# Reading an interface: a minibinder against a GYD family protein

An isoleucine projects from a helix of the target, offering a greasy side chain amid polar neighbours. The target is a GYD family protein, or possibly one domain of it, from Euryarchaeota, and its partner is an 87-residue minibinder. Every structure and binding outcome here is computed, not measured.

Target sequence: MTLYIVLGKLTDIAIAKMKEAKKRDDTAQQIIQSAGGNLISLYYTLGRYDFVAIVELPSPEALANVIINISQWGTLSTESMTAILPEQMYKMAQ

Starting binder: SERARFERNKREMAEALRRLGRRDPKLARAVIAALRKKIEAAPDDVTFAIGIIVEQDEFGNTRHRSKPFPAKYKAELFAMLDELEAQ

That isoleucine is target Ile68. The binder's second helix lies against the target helix that carries it, while the binder's second strand pairs with the target strand running from Leu76 to Thr82. Each trial mutates the binder and is compared with the baseline, the best design so far.

## Trial 1: L27N

Binder Leu27, in the second helix, rests against target Pro60 and Glu61. How does L27N affect binding?

Prediction: Very negatively, most likely. The variant finds no reliable placement on the target. Polar asparagine is probably a poor cover for the proline ring, and it also favors helices less than leucine does.

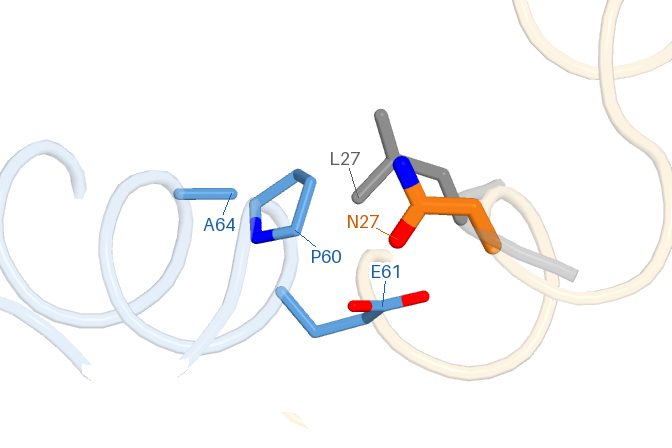
L27N laid onto the earlier design's pose near target Pro60, Glu61 and Ala64, with the old side chain gray, the new one orange and target residues blue. Here and below, any dashes link polar atoms that lie close in one sampled model; some don't hold up in repeat predictions, and the text doesn't count them.

## Trial 2: L27I and S66T

Binder Leu27 meets target Pro60 and Glu61. Binder Ser66, in the second strand, touches target Ser71 and hydrogen-bonds with Gly74, Thr75 and Leu76. Is binding gained or reduced with L27I and S66T?

Prediction: Sharply reduced. No convincing complex emerges. Both new side chains branch next to the backbone and may crowd their surroundings, but either could be responsible.

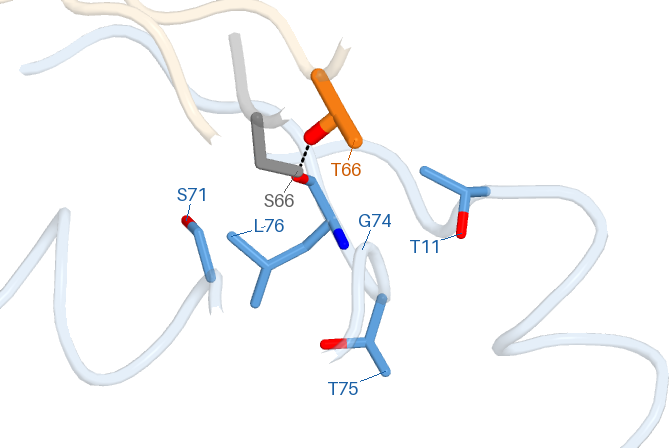
S66T with target Thr11, Ser71, Gly74, Thr75 and Leu76.

## Trial 3: R5E and K38R

Binder Arg5, in the first helix, has no steady target contact. Binder Lys38, in the second, lies against target Ile68 and hydrogen-bonds to its backbone. Do R5E and K38R make a weaker or stronger partner?

Prediction: Stronger, it appears. Glu5 makes no steady contact either. Arg38 gives up the hydrogen bond but spans target Ile68 and Gln72, and that wider reach may help. Both mutations enter the baseline.

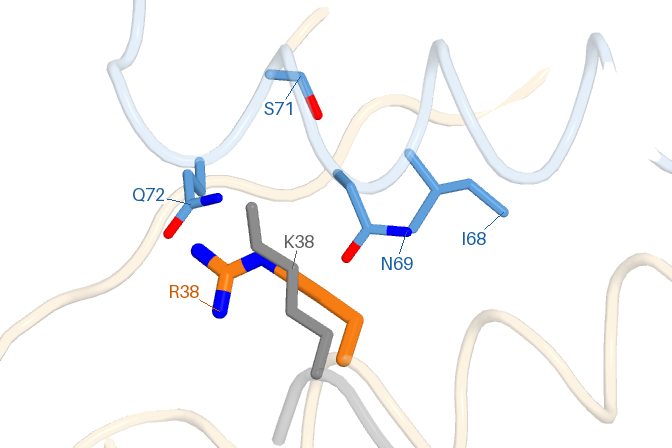
K38R with target Ile68, Asn69, Ser71 and Gln72.

## Trial 4: R38K

Binder Arg38 covers target Ile68 and Gln72. Does R38K, which leaves Glu5 in place, gain or lose affinity?

Prediction: It loses affinity. Lysine recovers the bond to the target's Ile68 backbone but misses Gln72. This isolates a benefit of arginine, whose broad, flat tip seems to suit the helix surface. Arg38 stays.

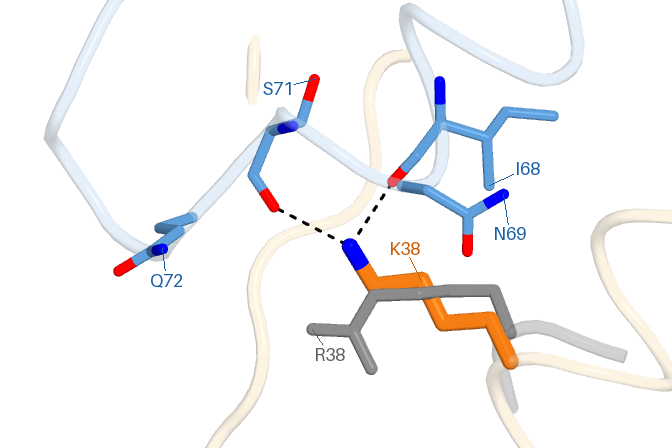
R38K with target Ile68, Asn69, Ser71 and Gln72.

## Trial 5: A30P and A34G

In the binder's second helix, Ala30 touches target Glu61 and Ala34 touches target Asn65. Do A30P and A34G weaken or strengthen the grip?

Prediction: They weaken it greatly. The binder no longer settles into a dependable position. Proline interrupts helical hydrogen bonding and glycine adds flexibility, so either or both may disturb the helix.

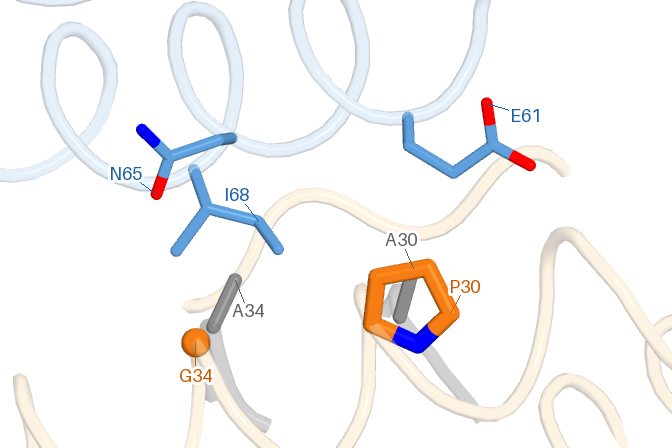
A30P and A34G laid onto the earlier design's pose, with target Glu61, Asn65 and Ile68.

## Trial 6: R63L

Binder Arg63, in the second strand, lies against target Glu79 and forms a salt bridge with it. What is the impact of R63L?

Prediction: Negative, most likely. Leucine still touches Glu79 but cannot pair with its charge, a plausible cause of the decline. Binder Gly51 also loses a hydrogen bond to target Ser71, and new bonds from binder Phe59 and His64 do not appear to compensate.

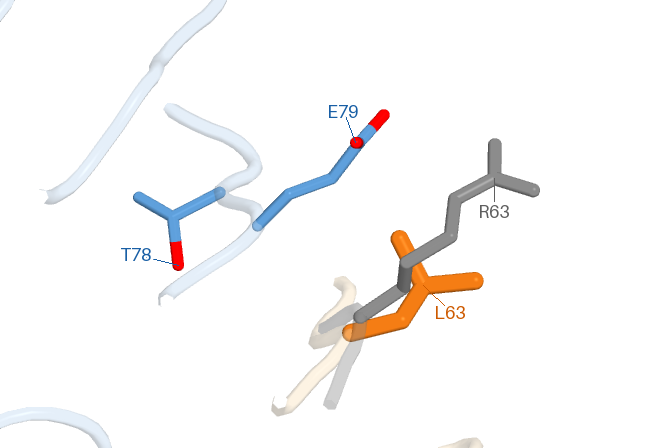
R63L with target Thr78 and Glu79.

## Trial 7: A30H and F59Y

Binder Ala30 touches target Glu61, while binder Phe59, in a loop, has no steady contact in this baseline. Is binding gained or reduced with A30H and F59Y?

Prediction: Gained. His30 keeps the contact and hydrogen-bonds to target Asn65 and the backbone of Glu61, while Tyr59 only grazes target Thr82. Binder Ala34 and Gly51 lose contacts. Histidine's polar ring looks well suited to this patch, but the credit cannot be divided. Both mutations are carried forward.

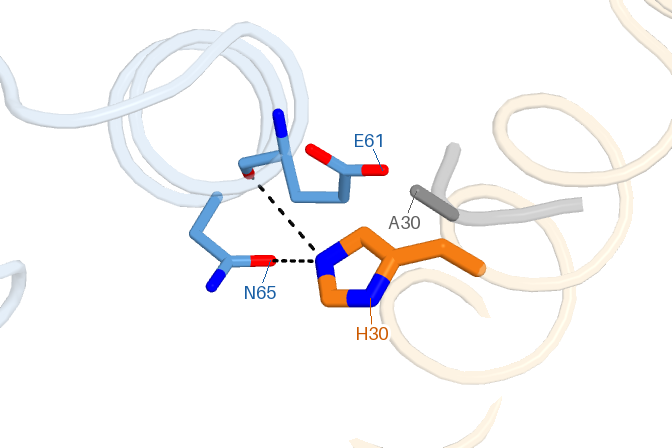
A30H with target Glu61 and Asn65.

## Trial 8: N61Q and T62P

In the second strand, binder Asn61 touches target Met81 and hydrogen-bonds to the backbone of Thr82. Binder Thr62 bonds to target Ser80 through both backbone and side chain. Is the N61Q and T62P variant a weaker or stronger partner?

Prediction: Far weaker, it appears. Its position on the target becomes uncertain. Proline lacks the backbone NH used in strand pairing, making it the likelier culprit, though the longer glutamine may contribute.

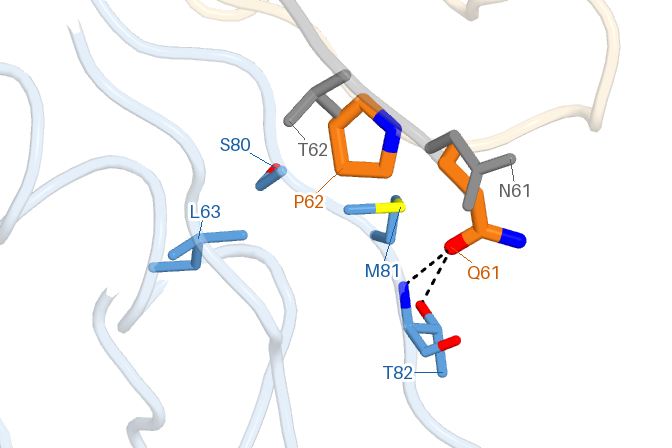
T62P and N61Q with target Leu63, Ser80, Met81 and Thr82.

## Trial 9: L27F and I53V

Binder Leu27 contacts target Pro60 and Glu61. Binder Ile53, in the first strand, nestles against target Ala64 and Ile67. Do L27F and I53V gain or lose affinity?

Prediction: They lose affinity. Phe27 keeps leucine's partners and also reaches target Ala64, but the shorter Val53 drops out of steady contact. That lost hydrophobic packing may be the cost.

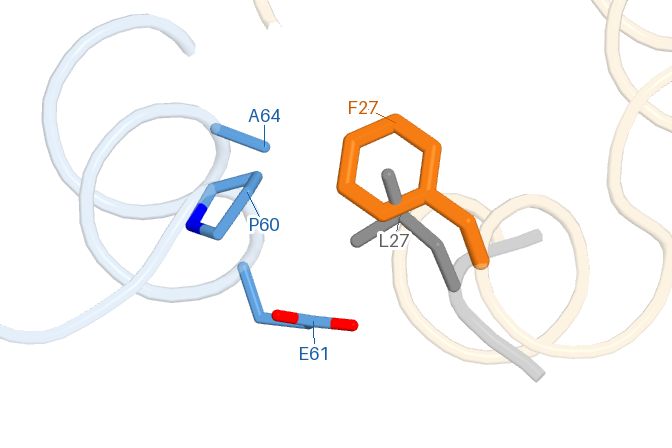
L27F with target Pro60, Glu61 and Ala64.

## Trial 10: H30Y and I50S

Binder His30 hydrogen-bonds with target Glu61 and Asn65. Binder Ile50, in the first strand, brushes target Ile68 and Ser71. Do H30Y and I50S weaken or strengthen the grip?

Prediction: They weaken it severely. Tyr30 touches both of histidine's partners without the hydrogen bonds, and Ser50 skims only Ser71. Tyrosine may fit poorly, or the binder's fold may need a hydrophobic residue at 50.

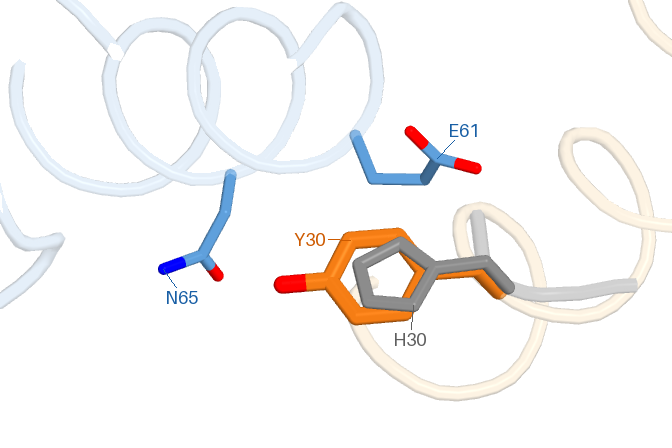
H30Y with target Glu61 and Asn65.

## Trial 11: A28F and H30A

Binder Ala28, in the second helix, has no steady target contact, whereas His30 bonds with target Glu61 and Asn65. How do A28F and H30A affect binding?

Prediction: Negligibly, most likely, so the baseline stands. Phe28 makes no steady contact, and Ala30 merely touches Glu61, which binder Lys26 now also reaches. Histidine's hydrogen bonds seem dispensable, at least alongside Phe28, a reason not to credit them for trial 7.

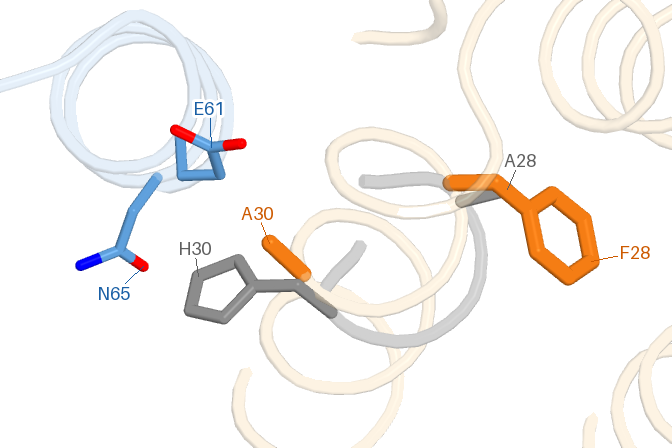
H30A and A28F with target Glu61 and Asn65.

## Trial 12: A49M and G60S

Binder Ala49, in the first strand, lightly contacts target Ser71, Gln72 and Gly74. Binder Gly60, in the second, grazes target Thr82. Is binding gained or reduced with A49M and G60S?

Prediction: Neither; it is about the same. Met49 settles against Gln72 and Gly74, and Ser60 brushes a wider patch. However, binder Arg38 leaves target Asn69 and binder Thr62 loses a bond to target Ser80, so gains and losses may cancel. Neither mutation is kept.

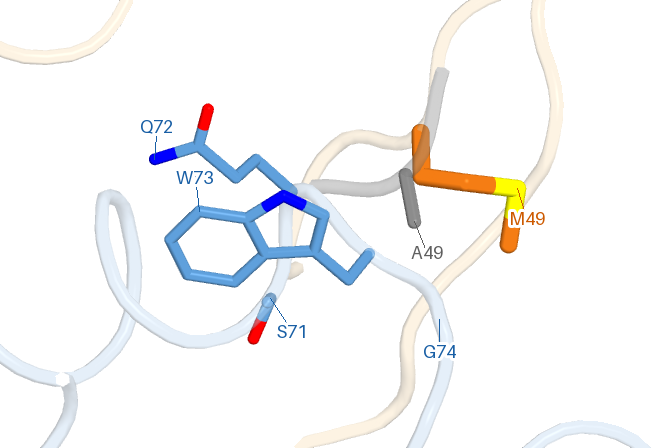
A49M with target Ser71, Gln72, Trp73 and Gly74.

## Trial 13: L27N and R38H

Binder Leu27 rests on target Pro60 and Glu61, and binder Arg38 lies across target Ile68, Asn69 and Gln72. Do L27N and R38H make a weaker or stronger partner?

Prediction: Much weaker, it appears. No trustworthy binding arrangement is found. L27N did this alone in trial 1, so little can be inferred about the shorter histidine.

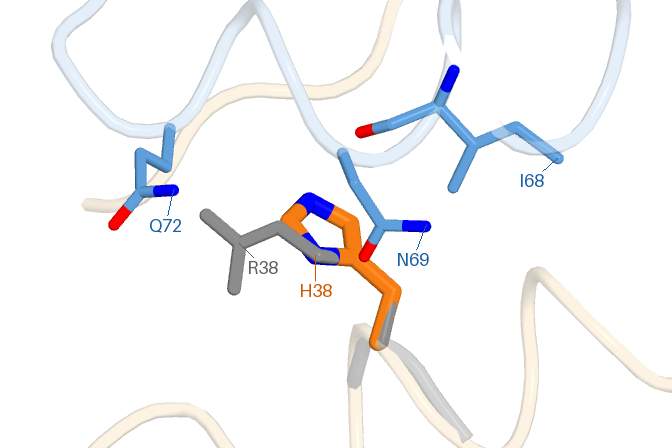
R38H laid onto the earlier design's pose, with target Ile68, Asn69 and Gln72.

## Trial 14: L27F and I50V

Binder Leu27 meets target Pro60 and Glu61, and binder Ile50 brushes target Ile68 and Ser71. Do L27F and I50V gain or lose affinity?

Prediction: Neither; affinity is roughly conserved, and the baseline remains. Phe27 again adds target Ala64, and Val50 keeps isoleucine's light contacts. Phenylalanine seems tolerated, which points toward I53V as the problem in trial 9.

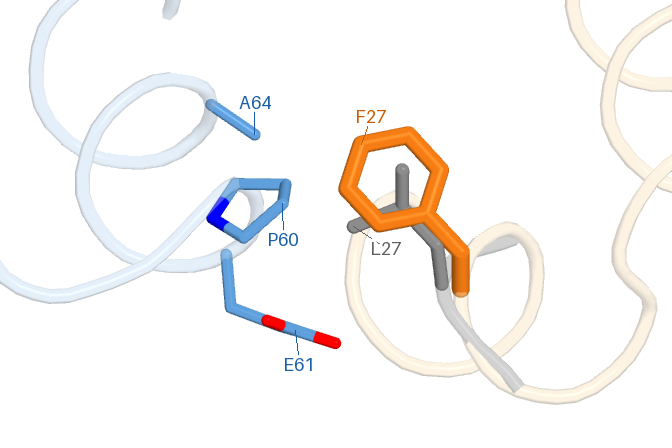
L27F with target Pro60, Glu61 and Ala64.

## Trial 15: P68R

The binder's Pro68, in its second strand, has no steady contact with the target. Does P68R weaken or strengthen the grip?

Prediction: It strengthens it greatly. Arg68 makes no steady contact either, yet binder Arg38 now hydrogen-bonds to target Gln72, and the backbone of binder Gly51 bonds with target Ile68 and Ser71. The effect looks indirect: removing proline may let the binder's strands sit better against the target. P68R joins the baseline.

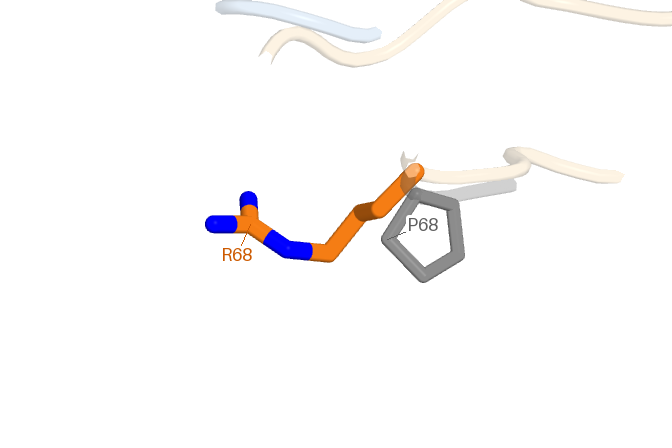
P68R, with no target residue near enough to be drawn.

## Trial 16: Y59F and T62A

Binder Tyr59 grazes target Thr82, and binder Thr62 bonds to target Ser80 through backbone and side chain. What is the impact of Y59F and T62A?

Prediction: Negative, most likely. Phe59 makes a backbone hydrogen bond to Thr82, and Ala62 keeps only the backbone pairing with Ser80. The bonds that arrived with P68R disappear. Each mutation removes a hydroxyl, and either loss could matter.

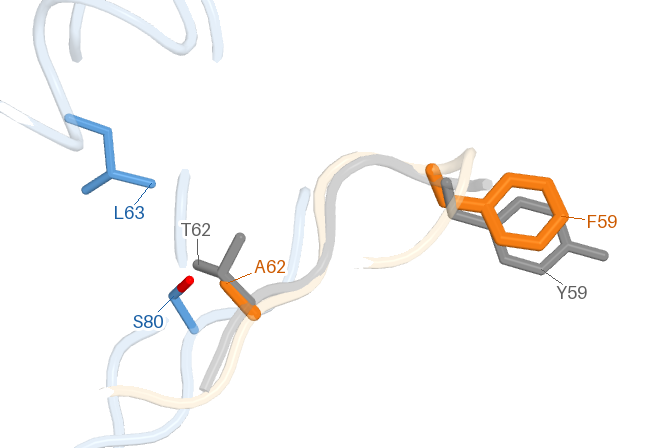
T62A and Y59F with target Leu63 and Ser80.

## Trial 17: F48Y and Y59H

Binder Phe48, in the first strand, just reaches target Gln72, and binder Tyr59 just reaches target Thr82. Is binding gained or reduced with F48Y and Y59H?

Prediction: Reduced. Tyr48 has no steady contact, while the His59 backbone bonds to Thr82. Binder Ile53 and Ser66 gain contacts, but binder Arg38, Gly51 and Asn61 lose ties to target Gln72, Ser71 and Met81, respectively. These mixed changes do not reveal which mutation is responsible.

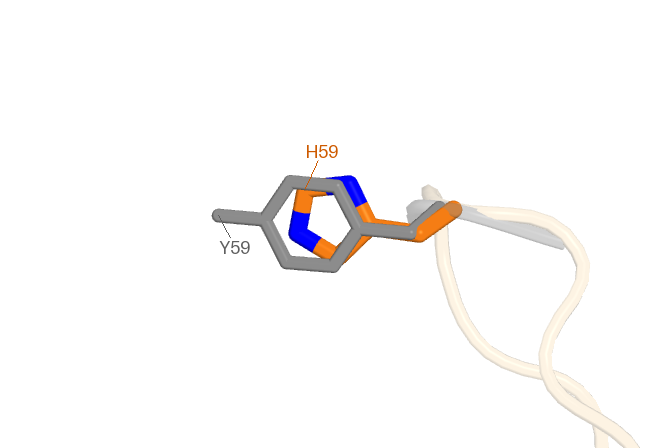
Y59H, with no target residue near enough to be drawn.

## The resulting design

The best design is that of trial 15, carrying R5E, A30H, K38R, F59Y and P68R. It has a confidently modelled interface and is predicted to bind far better than the starting binder.

Final binder: SERAEFERNKREMAEALRRLGRRDPKLARHVIAALRKRIEAAPDDVTFAIGIIVEQDEYGNTRHRSKRFPAKYKAELFAMLDELEAQ

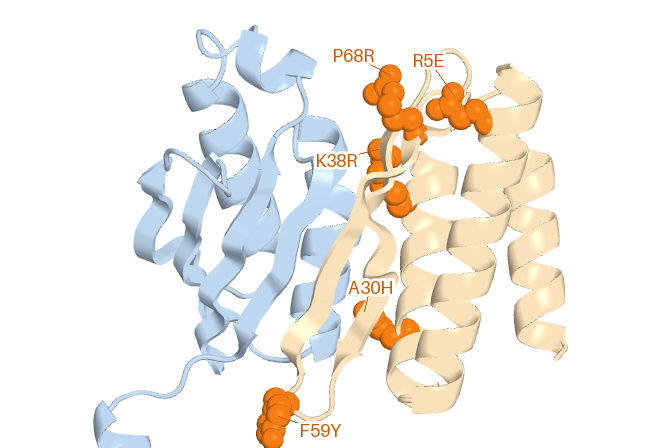
The whole final complex, with the target pale blue, the binder pale orange and side chains that differ from the start as orange spheres.

## What this target wants

Along the target helix, the predictions favor leucine at binder position 27 over Pro60, with phenylalanine apparently tolerated. They favor isoleucine at 53 beside target Ala64, and arginine over lysine at 38, where it spans target Ile68, Asn69 and Gln72. Binder Leu35 also covers target Ile68, though it goes untested. Histidine at 30 complements target Glu61 and Asn65 without seeming essential.

Along the target strand, the predictions favor unbroken backbone pairing through binder Thr62, His64 and Ser66, with arginine at 63 opposite target Glu79. Away from direct contact, they strongly favor arginine over proline at binder position 68. More tentatively, they favor keeping tyrosine at 59, threonine at 62 and a hydrophobic residue at 50.

They argue against asparagine at 27 and, from paired mutations only, against proline or glycine in the contacting helix, proline in the pairing strand, and isoleucine at 27 together with threonine at 66.